# Designing a minibinder for a CHC2-type zinc finger protein

The target is a CHC2-type zinc finger domain-containing protein from Acidobacteriota. The site spans a face of strands, adjoining loops and nearby helices.

Target sequence: MAIANEEIFKLKQSIKLSEVMRSRGVELKRKGKQMFGLCPFHAEETPSLAVDDGKGLWNCLGKCGVGGDVFSFIQKIDSCSFQAAFALLTENGNRKSENKKPKYKARKPTAEL

Starting binder, 66 residues: NPDEYLEKLAELIFDMLAEIERGEYSEEILERFLRKLKENGLDGDADFFEKTYREFAEIIKKRLAQ

Co-folded model of the target and the binder:
């Protein structure tokens, strides 16, 4: 079954990309409407990672050039499929406090290594 | 001003990526982006950012095909 585009957009609207990135150890400083920090995907001493929470997009402006949306970030940092990233974010993005406790069915990916 | 340089570059890149995200895969998107880089004196790494465009376009295309 295909994931509906409306569900993808709605999920992205409920997610603050910078918070997801910080949960994976990325430090970000605000500069205007954007945030900047060190790219977690290549070694550098100069902040070249840009994040725009309004658009839900990120990109390394340095030499590695990787970027995308929150799904691309999870896929790259967790080394997982789009379906796994979507499932992870659906679990975390479901913050309506609906008294669901399905901890034992889903495994949280490990961000560090 | 180095901060304004990075902020402008990021703005142009995110505008391009947002167009791709909406399912627009035309060469016009890339040409417009590269023209904006040149107009702002940011075209030193144009080939590098062209790769960014193509990689993100492929990612979105694969999602929509599923």
């Amino acid at each position: 079954m295909a994931i509906a585009n409306e569900e993808i957009f709605k999920l992205k609207q409920s997610i603050k990309l910078s918070e997801v990135m910080r949960s994976r150890g990325v430090e970000l400083k605000r500069k205007g409407k954007q945030m900047f920090g060190l790219c977690p995907f290549h070694a550098e001493e100069t902040p070249s990672l840009a994040v725009d929470d309004g658009k839900g997009l990120w990109n390394c402006l340095g030499k590695c050039g990787v970027g995308g949306d929150v799904f691309s970030f999870i896929q790259k940092i967790d080394s997982c499929s789009f379906q796994a990233a979507f499932a992870l974010l659906t679990e975390n993005g479901n913050r309506k406090s609906e008294n669901k406790k399905p901890k034992y069915k889903a495994r949280k990916p490990t961000a560090e290594l | 001003n180095p901060d304004e340089y990075l902020e402008k570059l990021a703005e142009l890149i995110f505008d391009m990526l947002a167009e791709i995200e909406r399912g627009e895969y035309s060469e016009e998107i890339l040409e417009r982006f590269l023209r904006k880089l040149k107009e702002n004196g940011l075209d030193g790494d144009a080939d590098f950012f062209e790769k960014t465009y193509r990689e993100f376009a492929e990612i979105i295309k694969k999602r929509l095909a599923q």

All structures and binding outcomes here are computed, with none measured in the lab. Every substitution is in the binder, and each variant is compared with the current lead, initially the starting binder.

## Variant 1

Problem: In helix 1, Asp3 forms a salt bridge with target Lys31, and Phe14 lies against the target's strands, including Ala50, Leu57 and Trp58. How would you describe the impact of Asp3Asn and Phe14Ala on binding?

Solution: Strongly negative, by prediction. No reliable bound arrangement emerges. Losing the ring probably empties a central contact, though the lost charge may also matter.

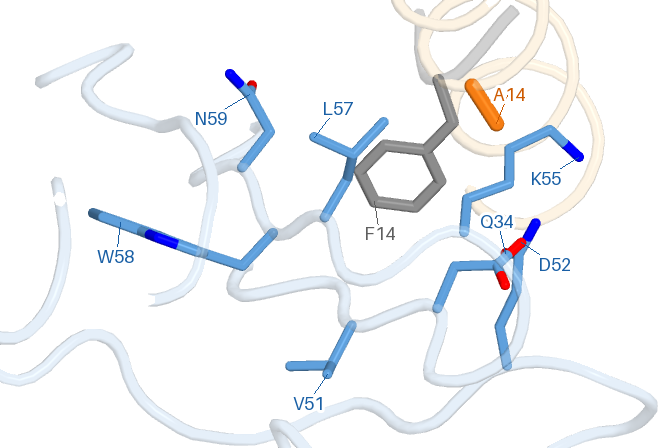
Phe14Ala overlaid on the earlier pose near target Gln34, Leu57 and Trp58, with the old side chain gray, the new orange and target residues blue. Only one of the repeated predictions is pictured each time, with dashes for its possible hydrogen bonds; the description keeps to bonds found in a majority of the models.

## Variant 2

Problem: Glu11 grazes target Gln34, Phe14 covers the strands, and Arg63 in helix 3 pairs with target Asp69 near target Lys12. Predict how Glu11Asp, Phe14Tyr and Arg63Gln shift affinity.

Solution: Sharply downward in the model, which again finds no convincing placement. Tyrosine's hydroxyl may fit poorly against the strands, but no substitution is isolated.

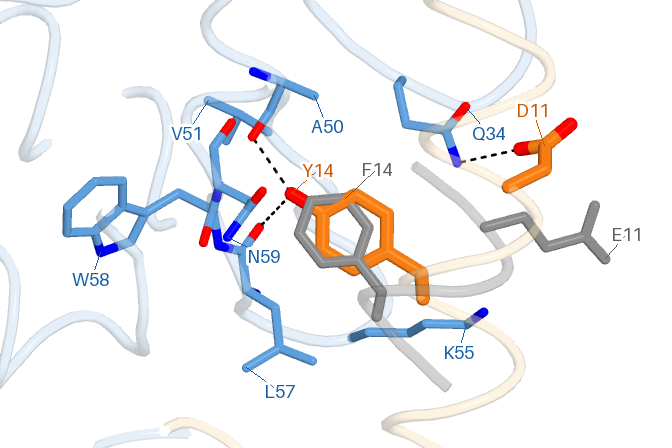
Phe14Tyr and Glu11Asp near target Gln34, Ala50 and Leu57.

## Variant 3

Problem: Ala10 in helix 1 touches target Gln34 and Phe36, while Glu11 skims that same glutamine. Are Ala10Lys and Glu11Asp expected to enhance or reduce affinity?

Solution: They are expected to enhance it, and this variant becomes the current lead. Lys10 hydrogen-bonds to target Gln34 and lies along Phe36 and Leu61, while Asp11 makes no lasting contact. The longer side chain plausibly fills space that alanine leaves open.

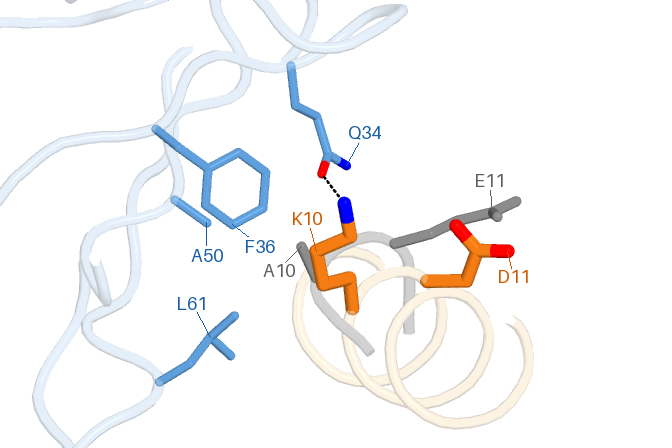
Ala10Lys and Glu11Asp with target Gln34, Phe36 and Leu61.

## Variant 4

Problem: In helix 3, Glu55 brushes target Gly65 and Val66, and Leu64 brushes target Asn5. Comment on whether Glu55Arg and Leu64Met favour binding.

Solution: They favour predicted binding, and both are kept. Arg55 hydrogen-bonds to the backbone of target Gly65 and rests on Val66, while Met64 remains peripheral. Arginine can donate hydrogen bonds to exposed loop carbonyls, making it the likelier contributor.

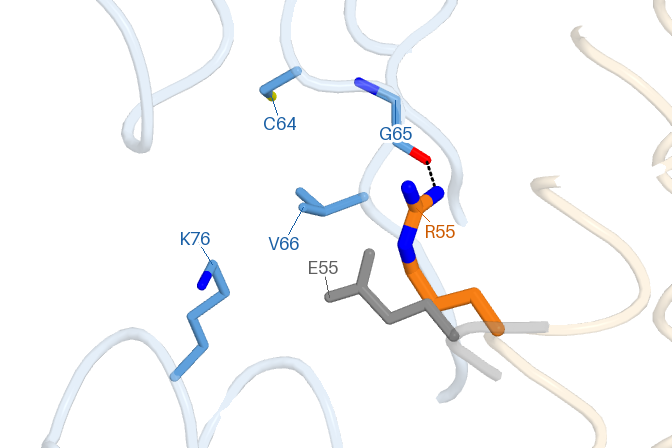
Glu55Arg beside target Cys64, Gly65 and Val66.

## Variant 5

Problem: Lys10 contacts target Gln34, Phe36 and Leu61. Lys38 in helix 2 has no stable target partner, and Phe56 in helix 3 meets target Leu57 and Gly68. Would Lys10Leu, Lys38Arg and Phe56Tyr change binding?

Solution: Yes, it is predicted to weaken, so the lead stands. Leu10 touches only target Gln34, Arg38 stays unengaged, and Tyr56 shifts to target Gly67. Packing thins at both interface positions, so the cause is unresolved.

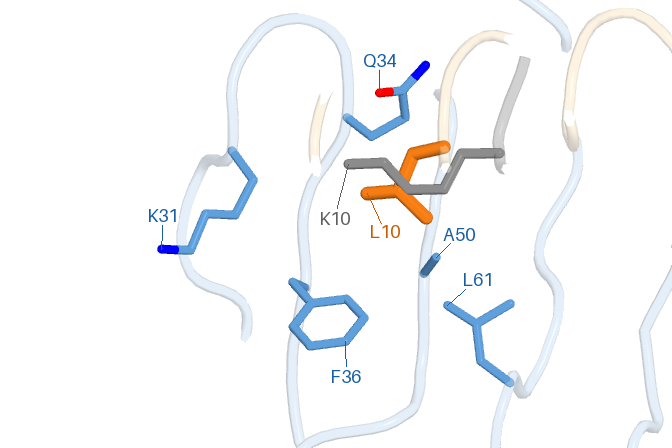
Lys10Leu near target Gln34, Phe36 and Leu61.

## Variant 6

Problem: Phe48 in helix 3 rests against target Leu61 and Gly65. How would you describe the impact of Phe48His?

Solution: Negligible, by prediction, and the lead is unchanged. His48 keeps target Leu61 and hydrogen-bonds to Asn59, but leaves Gly65. The polar gain may simply offset lost packing.

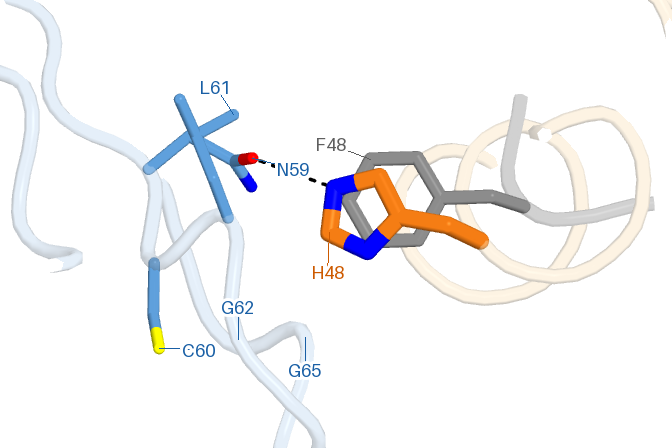
Phe48His with target Asn59, Leu61 and Gly65.

## Variant 7

Problem: Leu17 in helix 1 touches target Leu57 and Asn59, and Phe48 touches target Leu61 and Gly65. Arg63 packs against the target's helices and pairs with its Asp69, close to its Lys12. Predict how Leu17Met, Phe48His and Arg63Gln shift affinity.

Solution: Upward in the model, and all three are carried forward. Met17 extends to target Gly67 and Gly68. His48 hydrogen-bonds to target Asn59 and the Cys60 backbone, and Gln63 to target Lys12 and Asp69. Longer reach at 17 and relief of charge repulsion at 63 could both help.

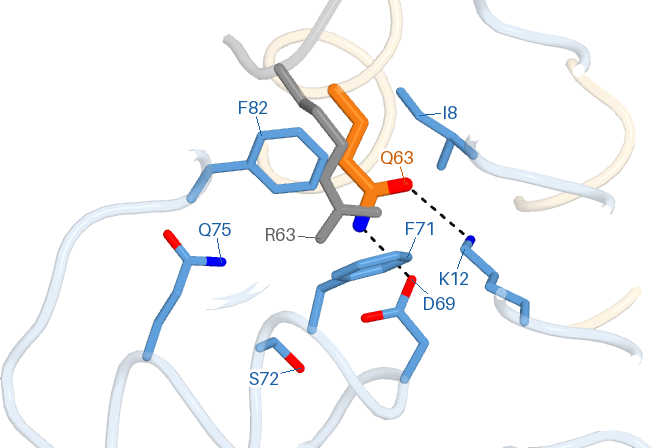
Arg63Gln among target Lys12, Asp69 and Phe82.

## Variant 8

Problem: Arg55 hydrogen-bonds to the backbone of target Cys64 and Gly65, and Ile59 touches target Ser72. Terminal Gln66 meets target Phe82 and hydrogen-bonds to Gln83. Are Arg55Lys, Ile59Met and Gln66Glu expected to enhance or reduce affinity?

Solution: A large reduction is expected, so none is kept. Met59 still touches target Ser72, but the binder's Lys55 disengages, Glu66 makes only glancing contact, and Gln63 loses its hydrogen bonds. Positive charge alone seems unable to replace arginine's hold on the loop.

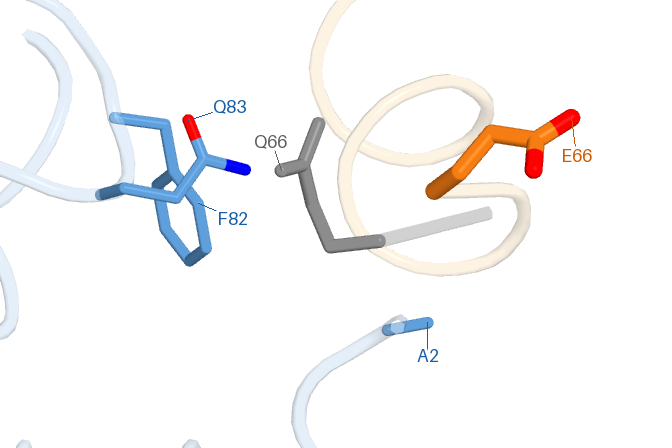
Gln66Glu near target Ala2, Phe82 and Gln83.

## Variant 9

Problem: Leu9 in helix 1 has no persistent target contact, while Thr52 in helix 3 hydrogen-bonds to target Asn59. Comment on whether Leu9Met and Thr52Gly favour binding.

Solution: They strongly disfavour predicted binding and are dropped. Met9 finds no partner. Gly52 forms a backbone hydrogen bond with target Gly65, but both it and His48 lose their bonds to target Asn59. Glycine probably dismantles this network and may loosen the helix.

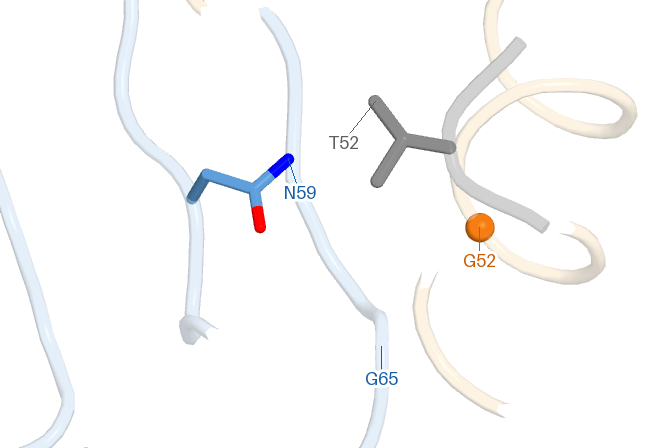
Thr52Gly with target Asn59 and Gly65.

## Variant 10

Problem: Ile13 in helix 1 grazes target Asn59, and Gln63 bridges target Lys12 and Asp69. Would Ile13Gln and Gln63Arg change binding?

Solution: Yes, it is predicted to be much weaker, and the lead stands. Gln13 hydrogen-bonds to target Asn59. Arg63 regains its salt bridge but again approaches target Lys12, while Gln66 loses its contacts. Repulsion or a poorly accommodated polar group at 13 could outweigh the new bonds.

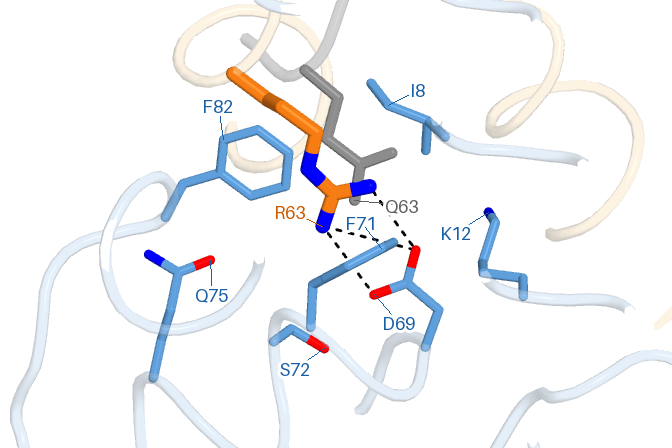
Gln63Arg among target Lys12, Asp69 and Phe71.

## Variant 11

Problem: Lys10 now hydrogen-bonds to the backbone of target Lys31 and touches Ala50 and Leu61. How would you describe the impact of Lys10Leu alone?

Solution: Positive, by prediction, giving a new lead. Leu10 nestles against target Gln34, Phe36, Ala50 and Leu61, a largely nonpolar patch that plausibly suits leucine. The loss in variant 5 may therefore reflect its companion substitutions or the earlier background.

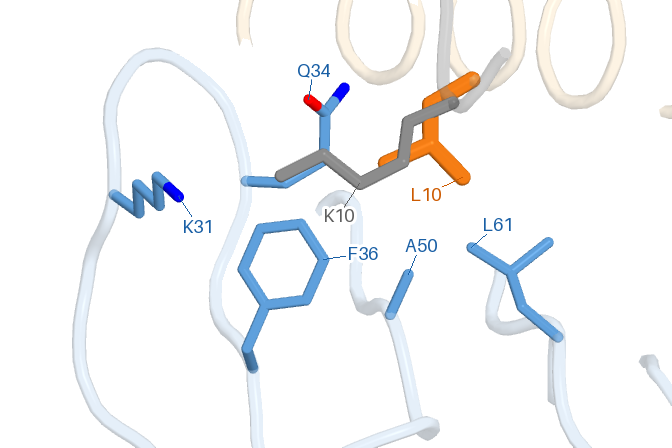
Lys10Leu against target Phe36, Ala50 and Leu61.

## Variant 12

Problem: Met17 lies across target Leu57, Gly67 and Gly68. Predict how Met17Leu shifts affinity.

Solution: Steeply downward in the model, so methionine stays. Leu17 touches only target Asn59, and Leu10 loses target Phe36 and Ala50. The shorter, branched side chain apparently cannot reach the glycine loop, and helix 1 may settle differently.

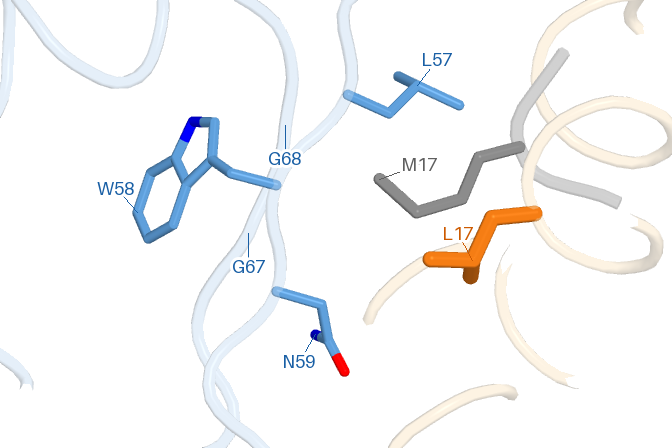
Met17Leu near target Leu57, Asn59, Gly67 and Gly68.

## Variant 13

Problem: Phe14 covers the target's strands, Arg55 holds its loop backbone, and Ile59 touches its Ser72. Are Phe14Ile, Arg55Gln and Ile59Pro expected to enhance or reduce affinity?

Solution: They are expected to reduce it greatly and are discarded. Ile14 keeps target Leu57 and Trp58 but loses Gln34, Ala50, Val51 and Asn59. Gln55 merely rests on target Val66, and Pro59 disengages. Each could hurt, and proline also tends to disrupt helices.

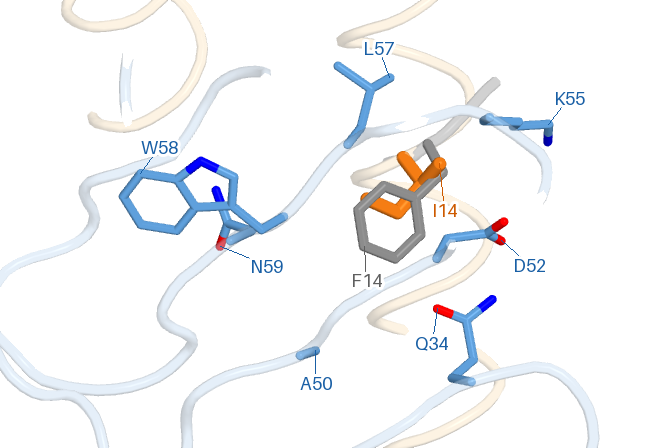
Phe14Ile near target Asp52, Leu57 and Trp58.

## Variant 14

Problem: Phe33 in helix 2 has no regular contact with the target. Comment on whether Phe33Trp favours binding.

Solution: It favours predicted binding and joins the lead. Trp33 also stays clear of the target, so the contacts do not explain the gain. Better packing within the binder is one possibility.

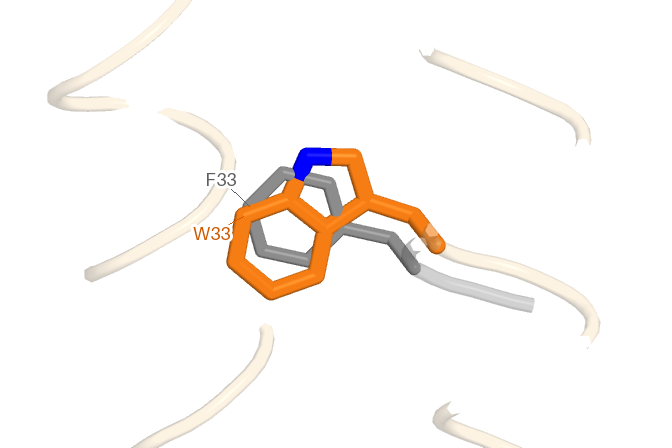
Phe33Trp, with no target residue close enough to draw.

## Variant 15

Problem: Ile13 touches target Asn59, Phe56 meets target Leu57 and Gly68, and Gln63 bridges target Lys12 and Asp69. Would Ile13Thr, Phe56Glu and Gln63Asn change binding?

Solution: Yes, the model predicts far weaker binding, and the lead stands. Thr13 and Glu56 only skim the target, Asn63 loses contact, and Met17 leaves the glycine loop. All three replacements are smaller and probably fall short of their partners.

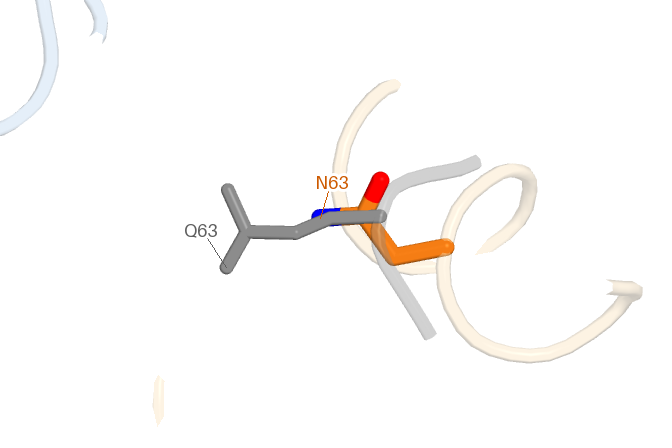
Gln63Asn with the old binder overlaid on the new pose and no target residue close enough to draw.

## Variant 16

Problem: Met64, near the end of helix 3, touches target Asn5. How would you describe the impact of Met64Leu?

Solution: Negligible, by prediction, so Met64 remains. Leu64 makes the same contact, suggesting that this edge position accepts either nonpolar side chain.

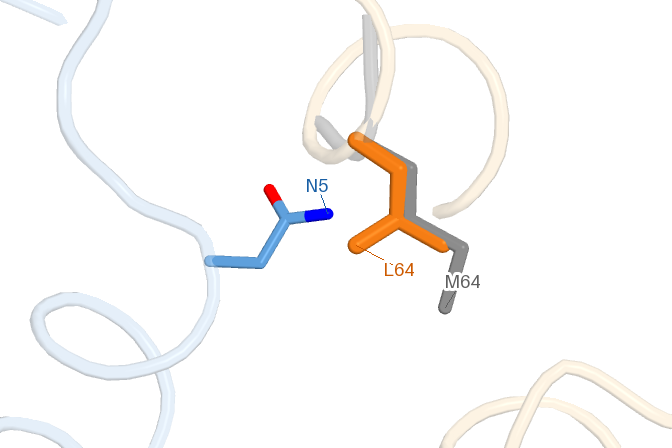
Met64Leu beside target Asn5.

## Variant 17

Problem: Phe14 covers the target's strands, Met17 reaches its Gly67 and Gly68, and Arg55 bonds to its Cys64 and Gly65 backbone. Predict how Phe14His, Met17Gln and Arg55Tyr shift affinity.

Solution: Far downward in the model, so none is adopted. His14 hydrogen-bonds to target Gln34 and Gln17 to the target Trp58 backbone, but both cover less surface. Tyr55 lies on target Val66 and Gly67 without arginine's hydrogen bonds. The new polar contacts apparently cannot repay these losses.

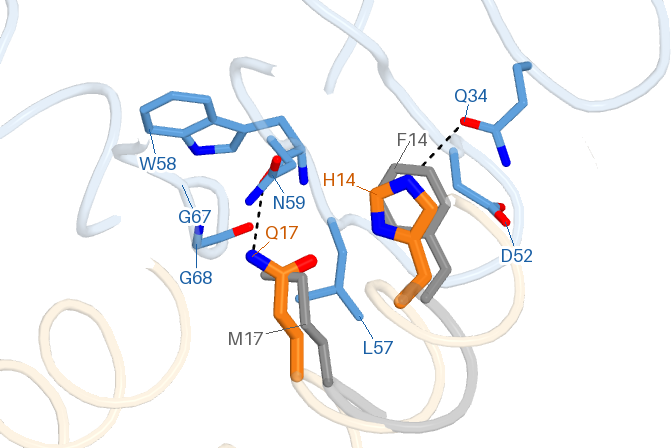
Phe14His and Met17Gln near target Gln34, Leu57 and Trp58.

## Variant 18

Problem: Phe56 sits against target Leu57 and Gly68. Is Phe56Arg expected to enhance or reduce affinity?

Solution: It is expected to reduce it sharply, leaving the lead unchanged. Arg56 gains a salt bridge with target Asp69 and a hydrogen bond to Ser72 but abandons Leu57. Nearby, Met17 loses target Gly68 and Ile59 loses target Ser72. The ring probably supports a nonpolar cluster that arginine disturbs.

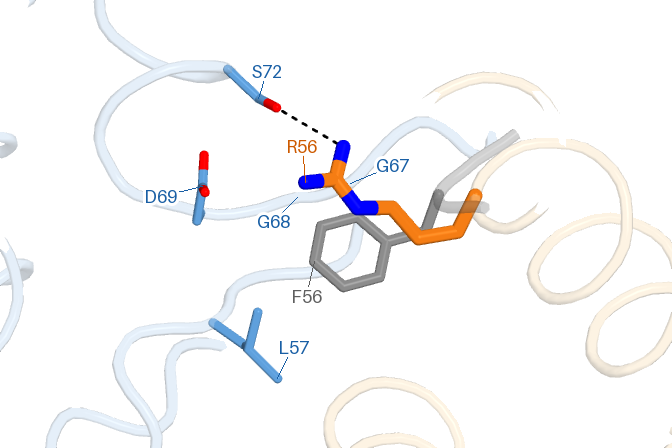
Phe56Arg among target Leu57, Gly68, Asp69 and Ser72.

## The final design

Variant 14 is the overall best, with a confidently modelled interface and far better predicted binding than the start. It carries Ala10Leu, Glu11Asp, Leu17Met, Phe33Trp, Phe48His, Glu55Arg, Arg63Gln and Leu64Met.

Final sequence: NPDEYLEKLLDLIFDMMAEIERGEYSEEILERWLRKLKENGLDGDADHFEKTYRRFAEIIKKQMAQ

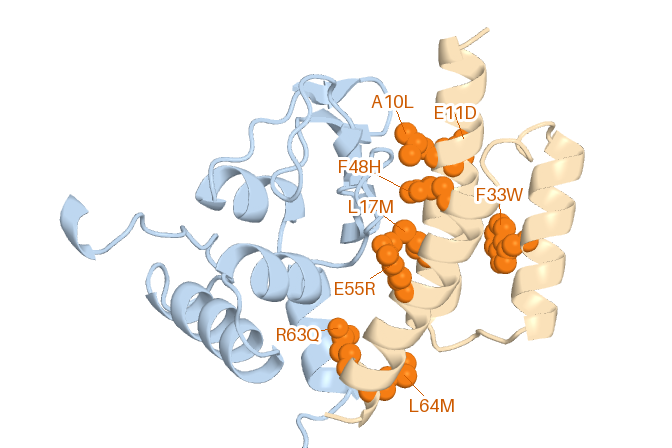
The final complex, with the target pale blue, the binder pale orange and side chains that differ from the start as orange spheres.

## What this target wants

The predictions favour a nonpolar centre: Leu10 on target Phe36, Ala50 and Leu61, Phe14 across the strands, and Met17 and Phe56 spanning target Leu57 and the glycine loop. Single substitutions support positions 10, 17 and 56. Every variant replacing Phe14 fares far worse, though always with other changes present.

Around this centre, the models favour well-placed hydrogen bonds: Thr52 to target Asn59, Arg55 to the loop backbone, neutral Gln63 between target Lys12 and Asp69, and Gln66 to target Gln83. These preferences rest on combined substitutions. Position 48 appears to accept histidine or phenylalanine, and 64 methionine or leucine, while Trp33 helps without touching the target.

The predictions argue against shortening the central side chains, placing glycine or proline within helix 3, and trading nonpolar packing for a new hydrogen bond or salt bridge at the centre.